Engineer: What is the target?

Analyst: An actinomycete protein with an Activator of Hsp90 ATPase homologue 1/2-like C-terminal domain. The site combines two helical stretches with neighbouring loops and a bit of strand. Structures and outcomes here are all computational, with a model's judgement of the interface standing in for an assay.

Engineer: The target sequence is: MDTLDITRTIDINAPIQRVWDALTKAELIAQWFGDEAELEAIPGGTGFFGWNAHGKFRVVVESADAPHTLVYRWAHREADADPTPENSTVVRFELTEIEGGTRLDLCEKGFENLADPQTAQAENTGGWAAELDDLVAYLQVSM

The starting binder, a 63-residue minibinder, is: DLELDYRLWKEGREYKFEGYYIEGGRRVLMARMSAPDTVPLKAAARLFFKIARRAAREYLAAQ

Predicted starting complex, target first:
């Protein structure tokens, strides 16, 4: 199989608009994904995801069809660089309303173009496992 | 970096959290939060501490 792709499906006990906002509003992204974010969630929009220890990783949005589909290319292999096939992958989020909440489908493609494909794929697989748990926690916490 | 104290416990079907900044030997409450126990504990804890640390940084910046 073209098995370096990452796919994940989770069901989230939150309305689709809340999940959409958590994926697309920079101040909310920063609550569960890294330390800092900027994002223009429109086709051709740009931004970054930042981790204080690792730097800022640039993002270009390929499509955004609220509240269902967000696709972006992110240069997670090289801080402060424009995305290229050799430093980036393409992430697709697809949100579907279900009984009691929202189904989130994640797909990430393009690892085969990276210098260290298997390592990058393994790191991002583990990263998404933790980050999606953090997303769910973010959406479920009460103050 | 920041010195925080905390309580994390389960009460019924919820994880409960209180985070404190220590200032001159006294506890100053920074965050009080809960999450349902259907949330993985590690994820809940990461979020609880992230919020408490941010509140403590904001508290110090306001001094």

How do they meet?

Analyst: The binder's third strand lies along target Q140 to M143. Its helix reaches from target D133, D134, A137 and Y138 to the stretch around Q31.

Engineer: Take P40->N/A43->Y. Binder P40, in the loop before the helix, grazes target D133, and A43, in the helix, rests against it.

Analyst: Predicted affinity decreases sharply, and no reliable pose emerges. Tyrosine may be too bulky, or the loop may need proline's rigidity; the pair can't separate these.

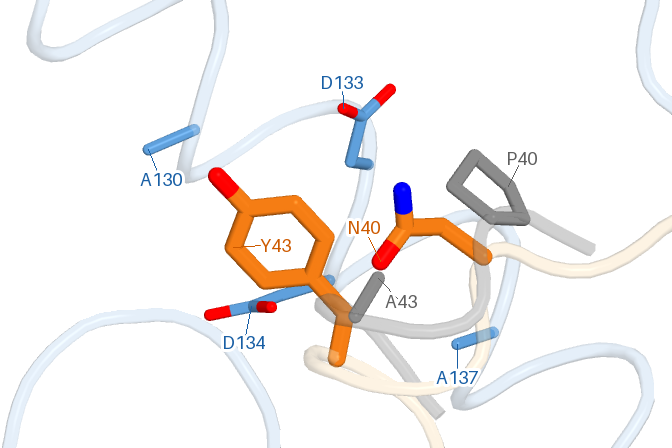
P40->N/A43->Y near target A130, D133, D134 and A137, with old side chains gray, new ones orange and target residues blue. Throughout, dashed lines are the polar contacts of just the one model drawn; the discussion ignores those that don't recur across predictions.

Engineer: What about A43->K alone, at that contact with D133?

Analyst: It is predicted to be tolerated, with no real gain, so the start remains the running best. K43 forms a salt bridge with target D134 and lies against A137. Binder I51 adds contacts with Q31 and Y138, while V39 loses A137, so the changes may offset each other.

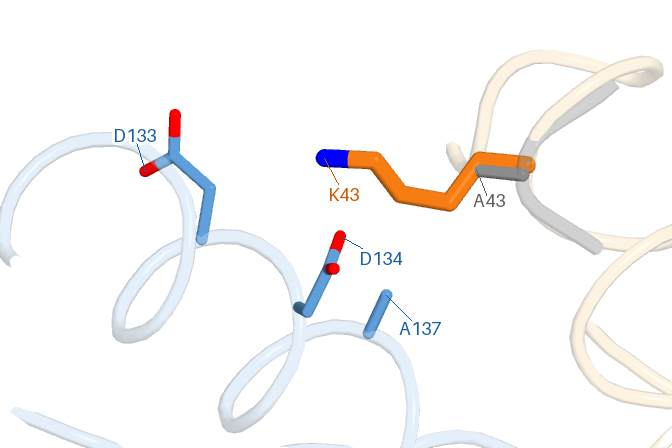
A43->K beside target D133, D134 and A137, with the old binder laid onto the new pose.

Engineer: And A35->S/A43->F? A35, in the third strand, brushes target Q140 and V141, while A43 sits on D133.

Analyst: This mutant is predicted to be very damaging and has no dependable pose. Both aromatics at 43 accompany heavy losses, suggesting that a rigid ring fits less readily than flexible lysine, though each comes with another mutation.

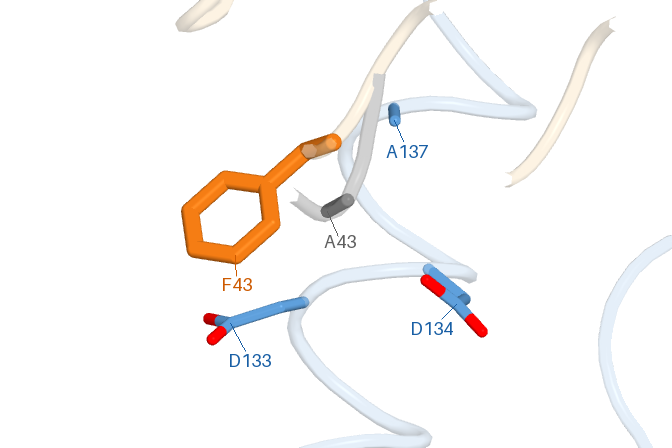
A43->F beside target D133, D134 and A137.

Engineer: R46->M/L47->Q changes the helix. R46 has a salt bridge with target D134, and L47 nestles against A137, Y138 and V141.

Analyst: Predicted binding is reduced. M46 only skims D134. Q47 keeps A137 and Y138 and hydrogen-bonds to the Q31 backbone, but leaves V141, which binder A35 picks up. Binder K50 loses its backbone bonds to A30 and G34. Removing a charge pair and putting an amide on a hydrophobic patch could both contribute.

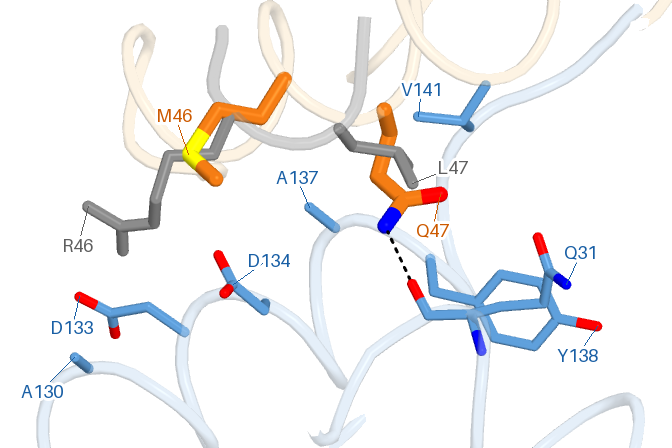
R46->M/L47->Q among target Q31, D134, A137, Y138 and V141.

Engineer: How does P40->K fare? The proline has just that light touch on D133.

Analyst: Predicted affinity decreases steeply, leaving no trustworthy pose despite the acid nearby. As this is a single mutation, proline probably matters for shaping the turn into the helix. Its loss might also explain the P40->N/A43->Y result without any help from tyrosine.

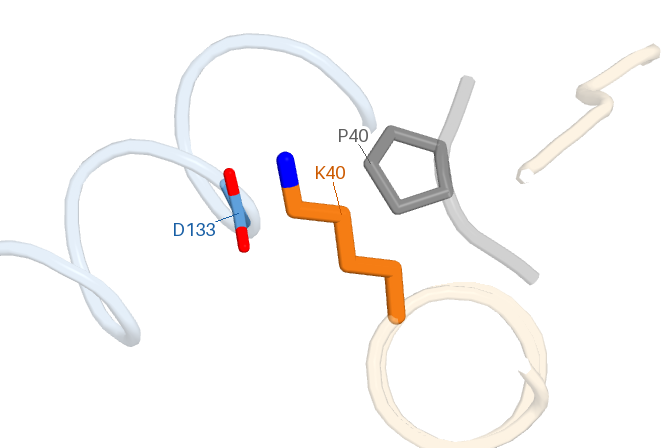
P40->K near target D133.

Engineer: Consider G19->A/S34->T. G19, in the second strand, has no stable target contact, and S34 makes a backbone hydrogen bond with the backbone of target S142.

Analyst: Predicted binding is essentially unchanged, and neither mutation is kept. A19 stays off the interface and T34 preserves the bond, as one might expect when only main-chain atoms make it.

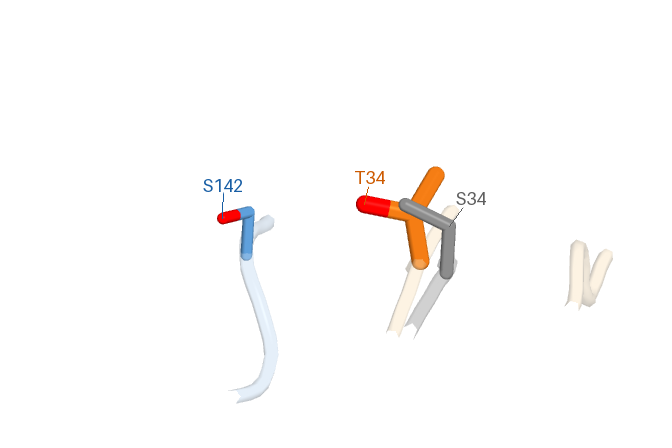
S34->T beside target S142.

Engineer: And A31->M/I51->N? Binder A31, in the third strand, has no lasting target contact. I51, in the helix, leans on target M143.

Analyst: The pair is predicted to be advantageous and becomes the running best. M31 shows no consistent contact either, N51 just grazes target Q31, and binder F48 loses V141. These contacts don't explain the gain, and neither mutation can take the credit alone.

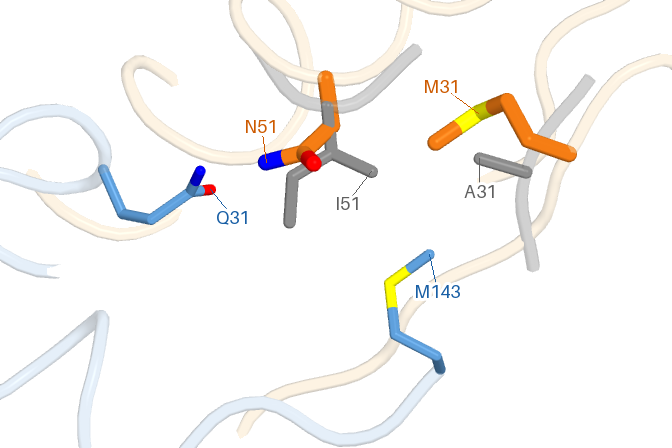
A31->M/I51->N with target Q31 and M143.

Engineer: On that design, what does K50->F do? The helix lysine hydrogen-bonds to the backbone of target A30 and G34.

Analyst: Predicted affinity decreases. F50 rests on Q31 and binder L47 gains M143, but P36 and V39 both lose Q140. Lysine's ammonium group can donate hydrogen bonds to carbonyls at the end of a target helix. A phenyl ring cannot, which likely accounts for the loss.

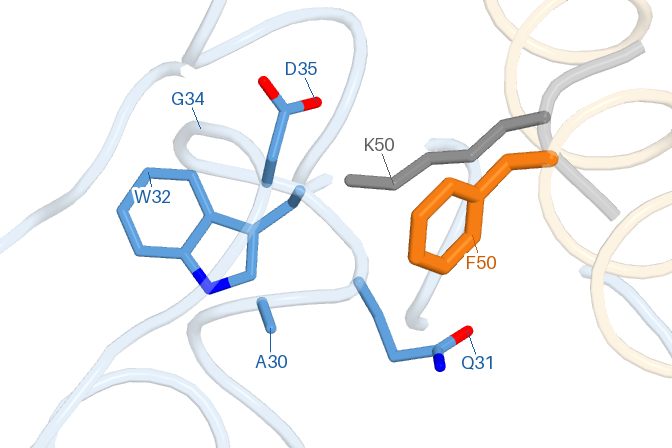
K50->F facing target A30, Q31, W32, G34 and D35.

Engineer: Take S34->T/A43->V, with S34 bonded to the S142 backbone and A43 against D133.

Analyst: Predicted binding is improved, and both mutations join the running best. T34 keeps the backbone bond, while V43 lightly touches D133, D134 and A137. Binder L47 and K50 now reach target W32, and K50 adds a bond to the Q31 backbone. Valine may seat the helix better. The earlier mutant carrying T34 made little difference, which points toward V43 without isolating it.

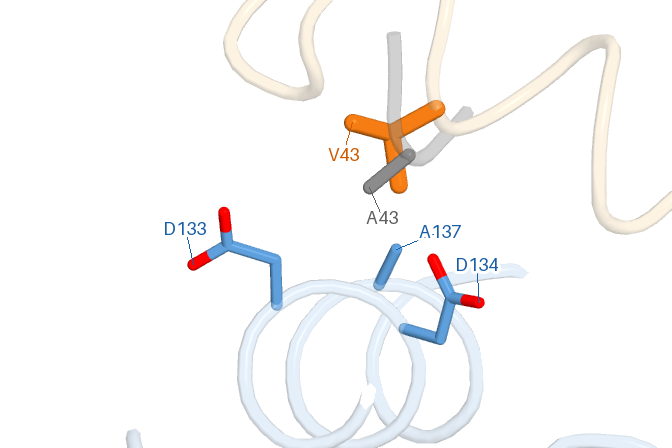
A43->V beside target D133, D134 and A137.

Engineer: What of L47->P/R57->N? L47 now lies against target W32, A137 and Y138, and R57, further along the helix, brushes target N52.

Analyst: It is predicted to be severely damaging, with no credible pose. Proline is the likelier cause, since it disrupts helical hydrogen bonding and removes a central hydrophobic side chain, but N57 may contribute.

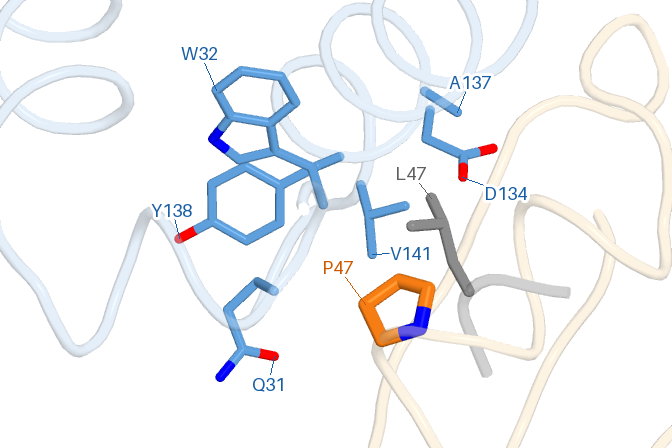
L47->P among target Q31, W32, D134, A137, Y138 and V141.

Engineer: And R32->Q? This third-strand arginine only skims target S142 and M143.

Analyst: Predicted binding is reduced. Q32 makes the same faint contacts, while binder L47 loses target W32 and K50 gains contact with Q31. Arginine's charge may suit this acidic target, though the local contacts offer no clear reason.

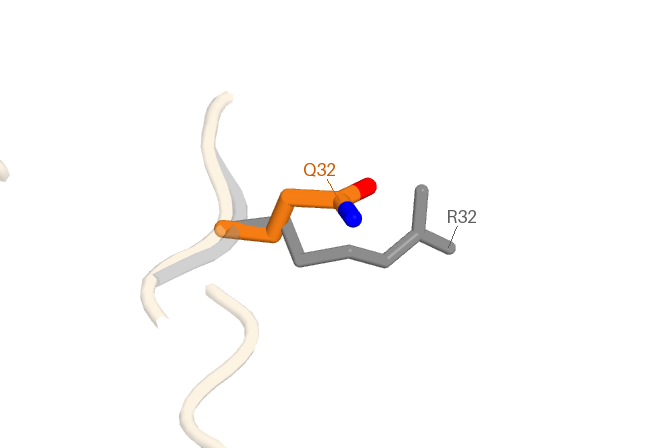
R32->Q, with no target residue close enough to be drawn.

Engineer: How about A35->V/R46->L? A35 grazes target V141, and R46 holds the salt bridge with D134.

Analyst: There is a large decrease in predicted affinity, and the pose becomes uncertain. Leucine, like methionine earlier, cannot pair with the acid. Valine might also crowd the strand, so the cause remains open.

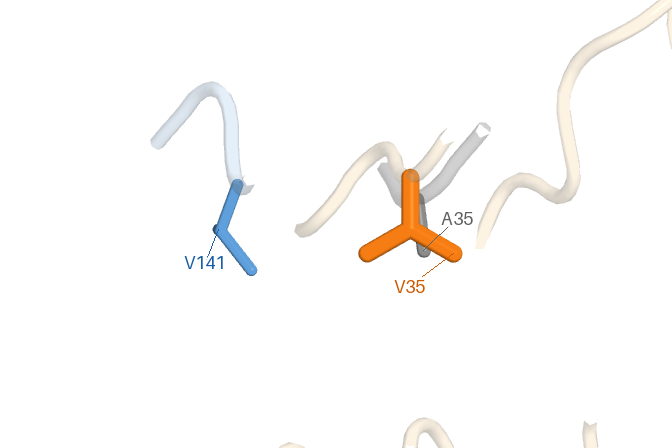
A35->V beside target V141.

Engineer: R46->K/R54->S replaces that same partner of D134, along with a helix arginine that sits on target A30 and hydrogen-bonds to the A30 and D35 backbone.

Analyst: Predicted binding is greatly reduced, without a reliable pose. Serine is probably too short to reach those backbone groups. Lysine keeps the charge at 46 but lacks arginine's broad hydrogen-bonding head, and this mutant can't tell us whether it would suffice.

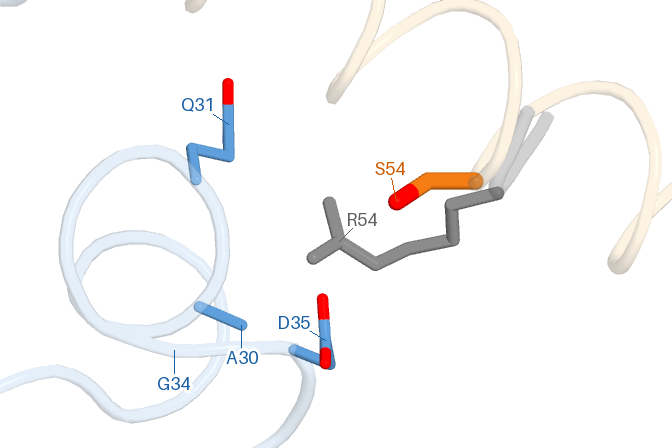
R54->S near target A30, Q31, G34 and D35, with the mutant laid onto the earlier design's pose.

Engineer: What happens with T34->M/V39->Y? T34 pairs with the S142 backbone, and V39, in the loop, tucks against target A137 and Q140.

Analyst: The combination is predicted to be highly damaging, and no convincing pose is found. Methionine could in principle keep a backbone bond, so I suspect tyrosine overfills valine's space, though methionine is also less inclined than threonine to form a strand.

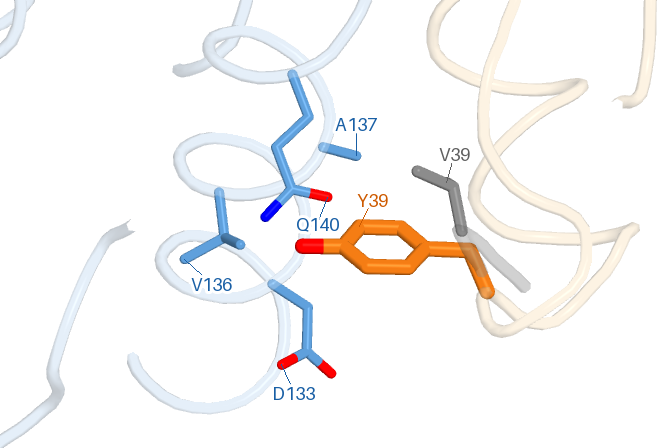
V39->Y near target D133, V136, A137 and Q140.

Engineer: Consider L47->S/N51->Y. L47 contacts target W32, A137 and Y138. In the running best, N51 hydrogen-bonds to the Q31 backbone and touches Q31 and M143.

Analyst: Predicted affinity decreases markedly. S47 merely brushes D134 and A137, while Y51 keeps the backbone bond and M143. Binder K50 comes off W32, and R54 stops resting on A30 but gains a bond to Q31. Leaving leucine's hydrophobic patch unfilled seems the main cost, although tyrosine's share is unknown.

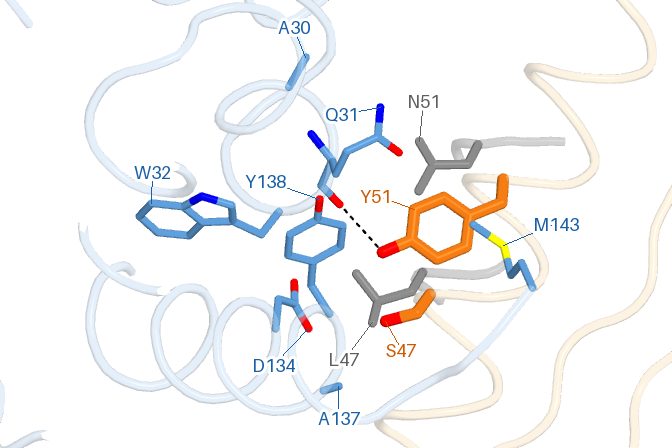
L47->S/N51->Y among target Q31, W32, D134, A137, Y138 and M143.

Engineer: And V39->A/K50->A? V39 sits on target A137 and Q140. K50 lies against W32 and bonds to the A30, Q31 and G34 backbone.

Analyst: Predicted binding is sharply reduced, and the binder has no well-defined placement. The mutations plausibly weaken separate anchors, trimming the loop's packing and removing lysine's hydrogen bonds. That agrees with K50->F, but leaves the cost of A39 unresolved.

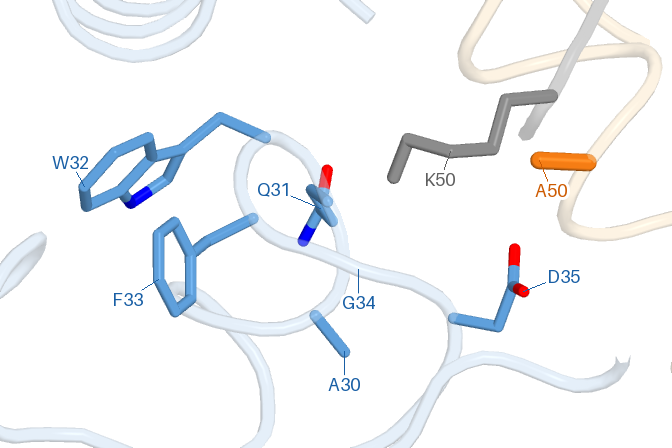
K50->A facing target A30 through D35, with the mutant laid onto the earlier design's pose.

Engineer: What about I22->P? I22 is in the second strand and makes no stable target contact.

Analyst: It is predicted to be advantageous, giving a new running best. P22 stays off the target too, so contacts don't account for the gain. Proline may favor the nearby turn and steady the fold, but that is conjecture.

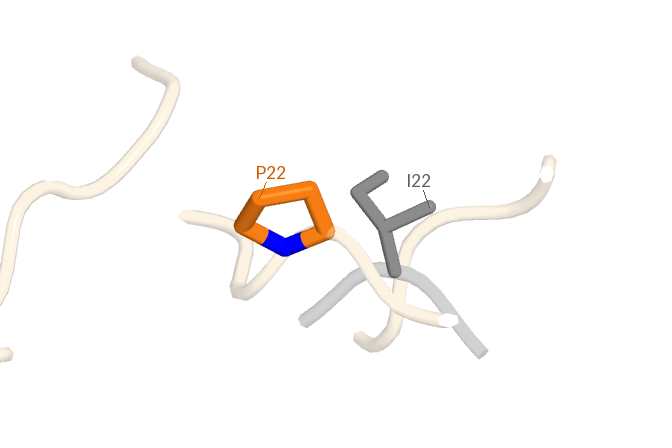
I22->P, with no target residue close enough to be drawn.

Engineer: Which design is best overall?

Analyst: The one carrying I22->P/A31->M/S34->T/A43->V/I51->N. Its predicted binding is greatly improved over the start, and its interface is confidently modelled, with binder M31 now resting on target M143.

Its sequence is: DLELDYRLWKEGREYKFEGYYPEGGRRVLMMRMTAPDTVPLKVAARLFFKNARRAAREYLAAQ

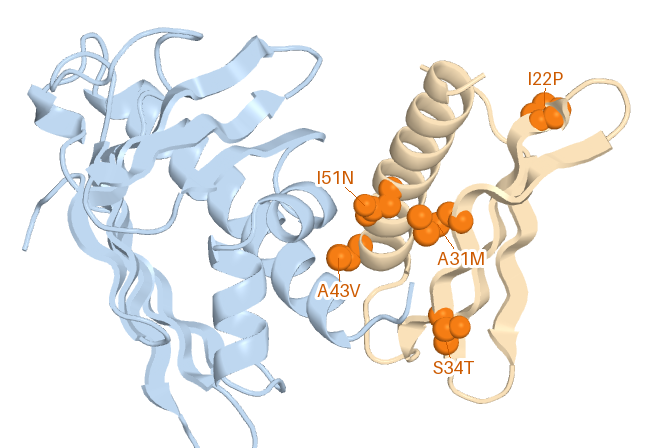
The whole final complex, with the target pale blue, the binder pale orange and side chains that differ from the start as orange spheres.

Engineer: So what does this target want from a binder?

Analyst: The predictions favor a strand whose backbone pairs with target S142, with serine or threonine at binder 34. Around it, M31 and M33 cover target M143, M33 also meets V141, P36 meets Q140, and a compact V39 fits against A137 and Q140.

On the helix, they favor a modest valine at 43, arginine at 46 for target D134, and leucine at 47 for the hydrophobic patch of W32, A137, Y138 and V141. Hydrogen-bond donors suit the target backbone from A30 to D35: long, basic K50 and R54, plus the shorter N51. Residues with little or no contact count too, with proline preferred at 22 and 40 and arginine at 32.

The predictions argue against replacing P40 or K50. With less certainty, because the evidence comes from paired mutations, they also disfavor aromatics at 39 or 43, polar residues or proline at 47, an uncharged 46 and a short side chain at 54.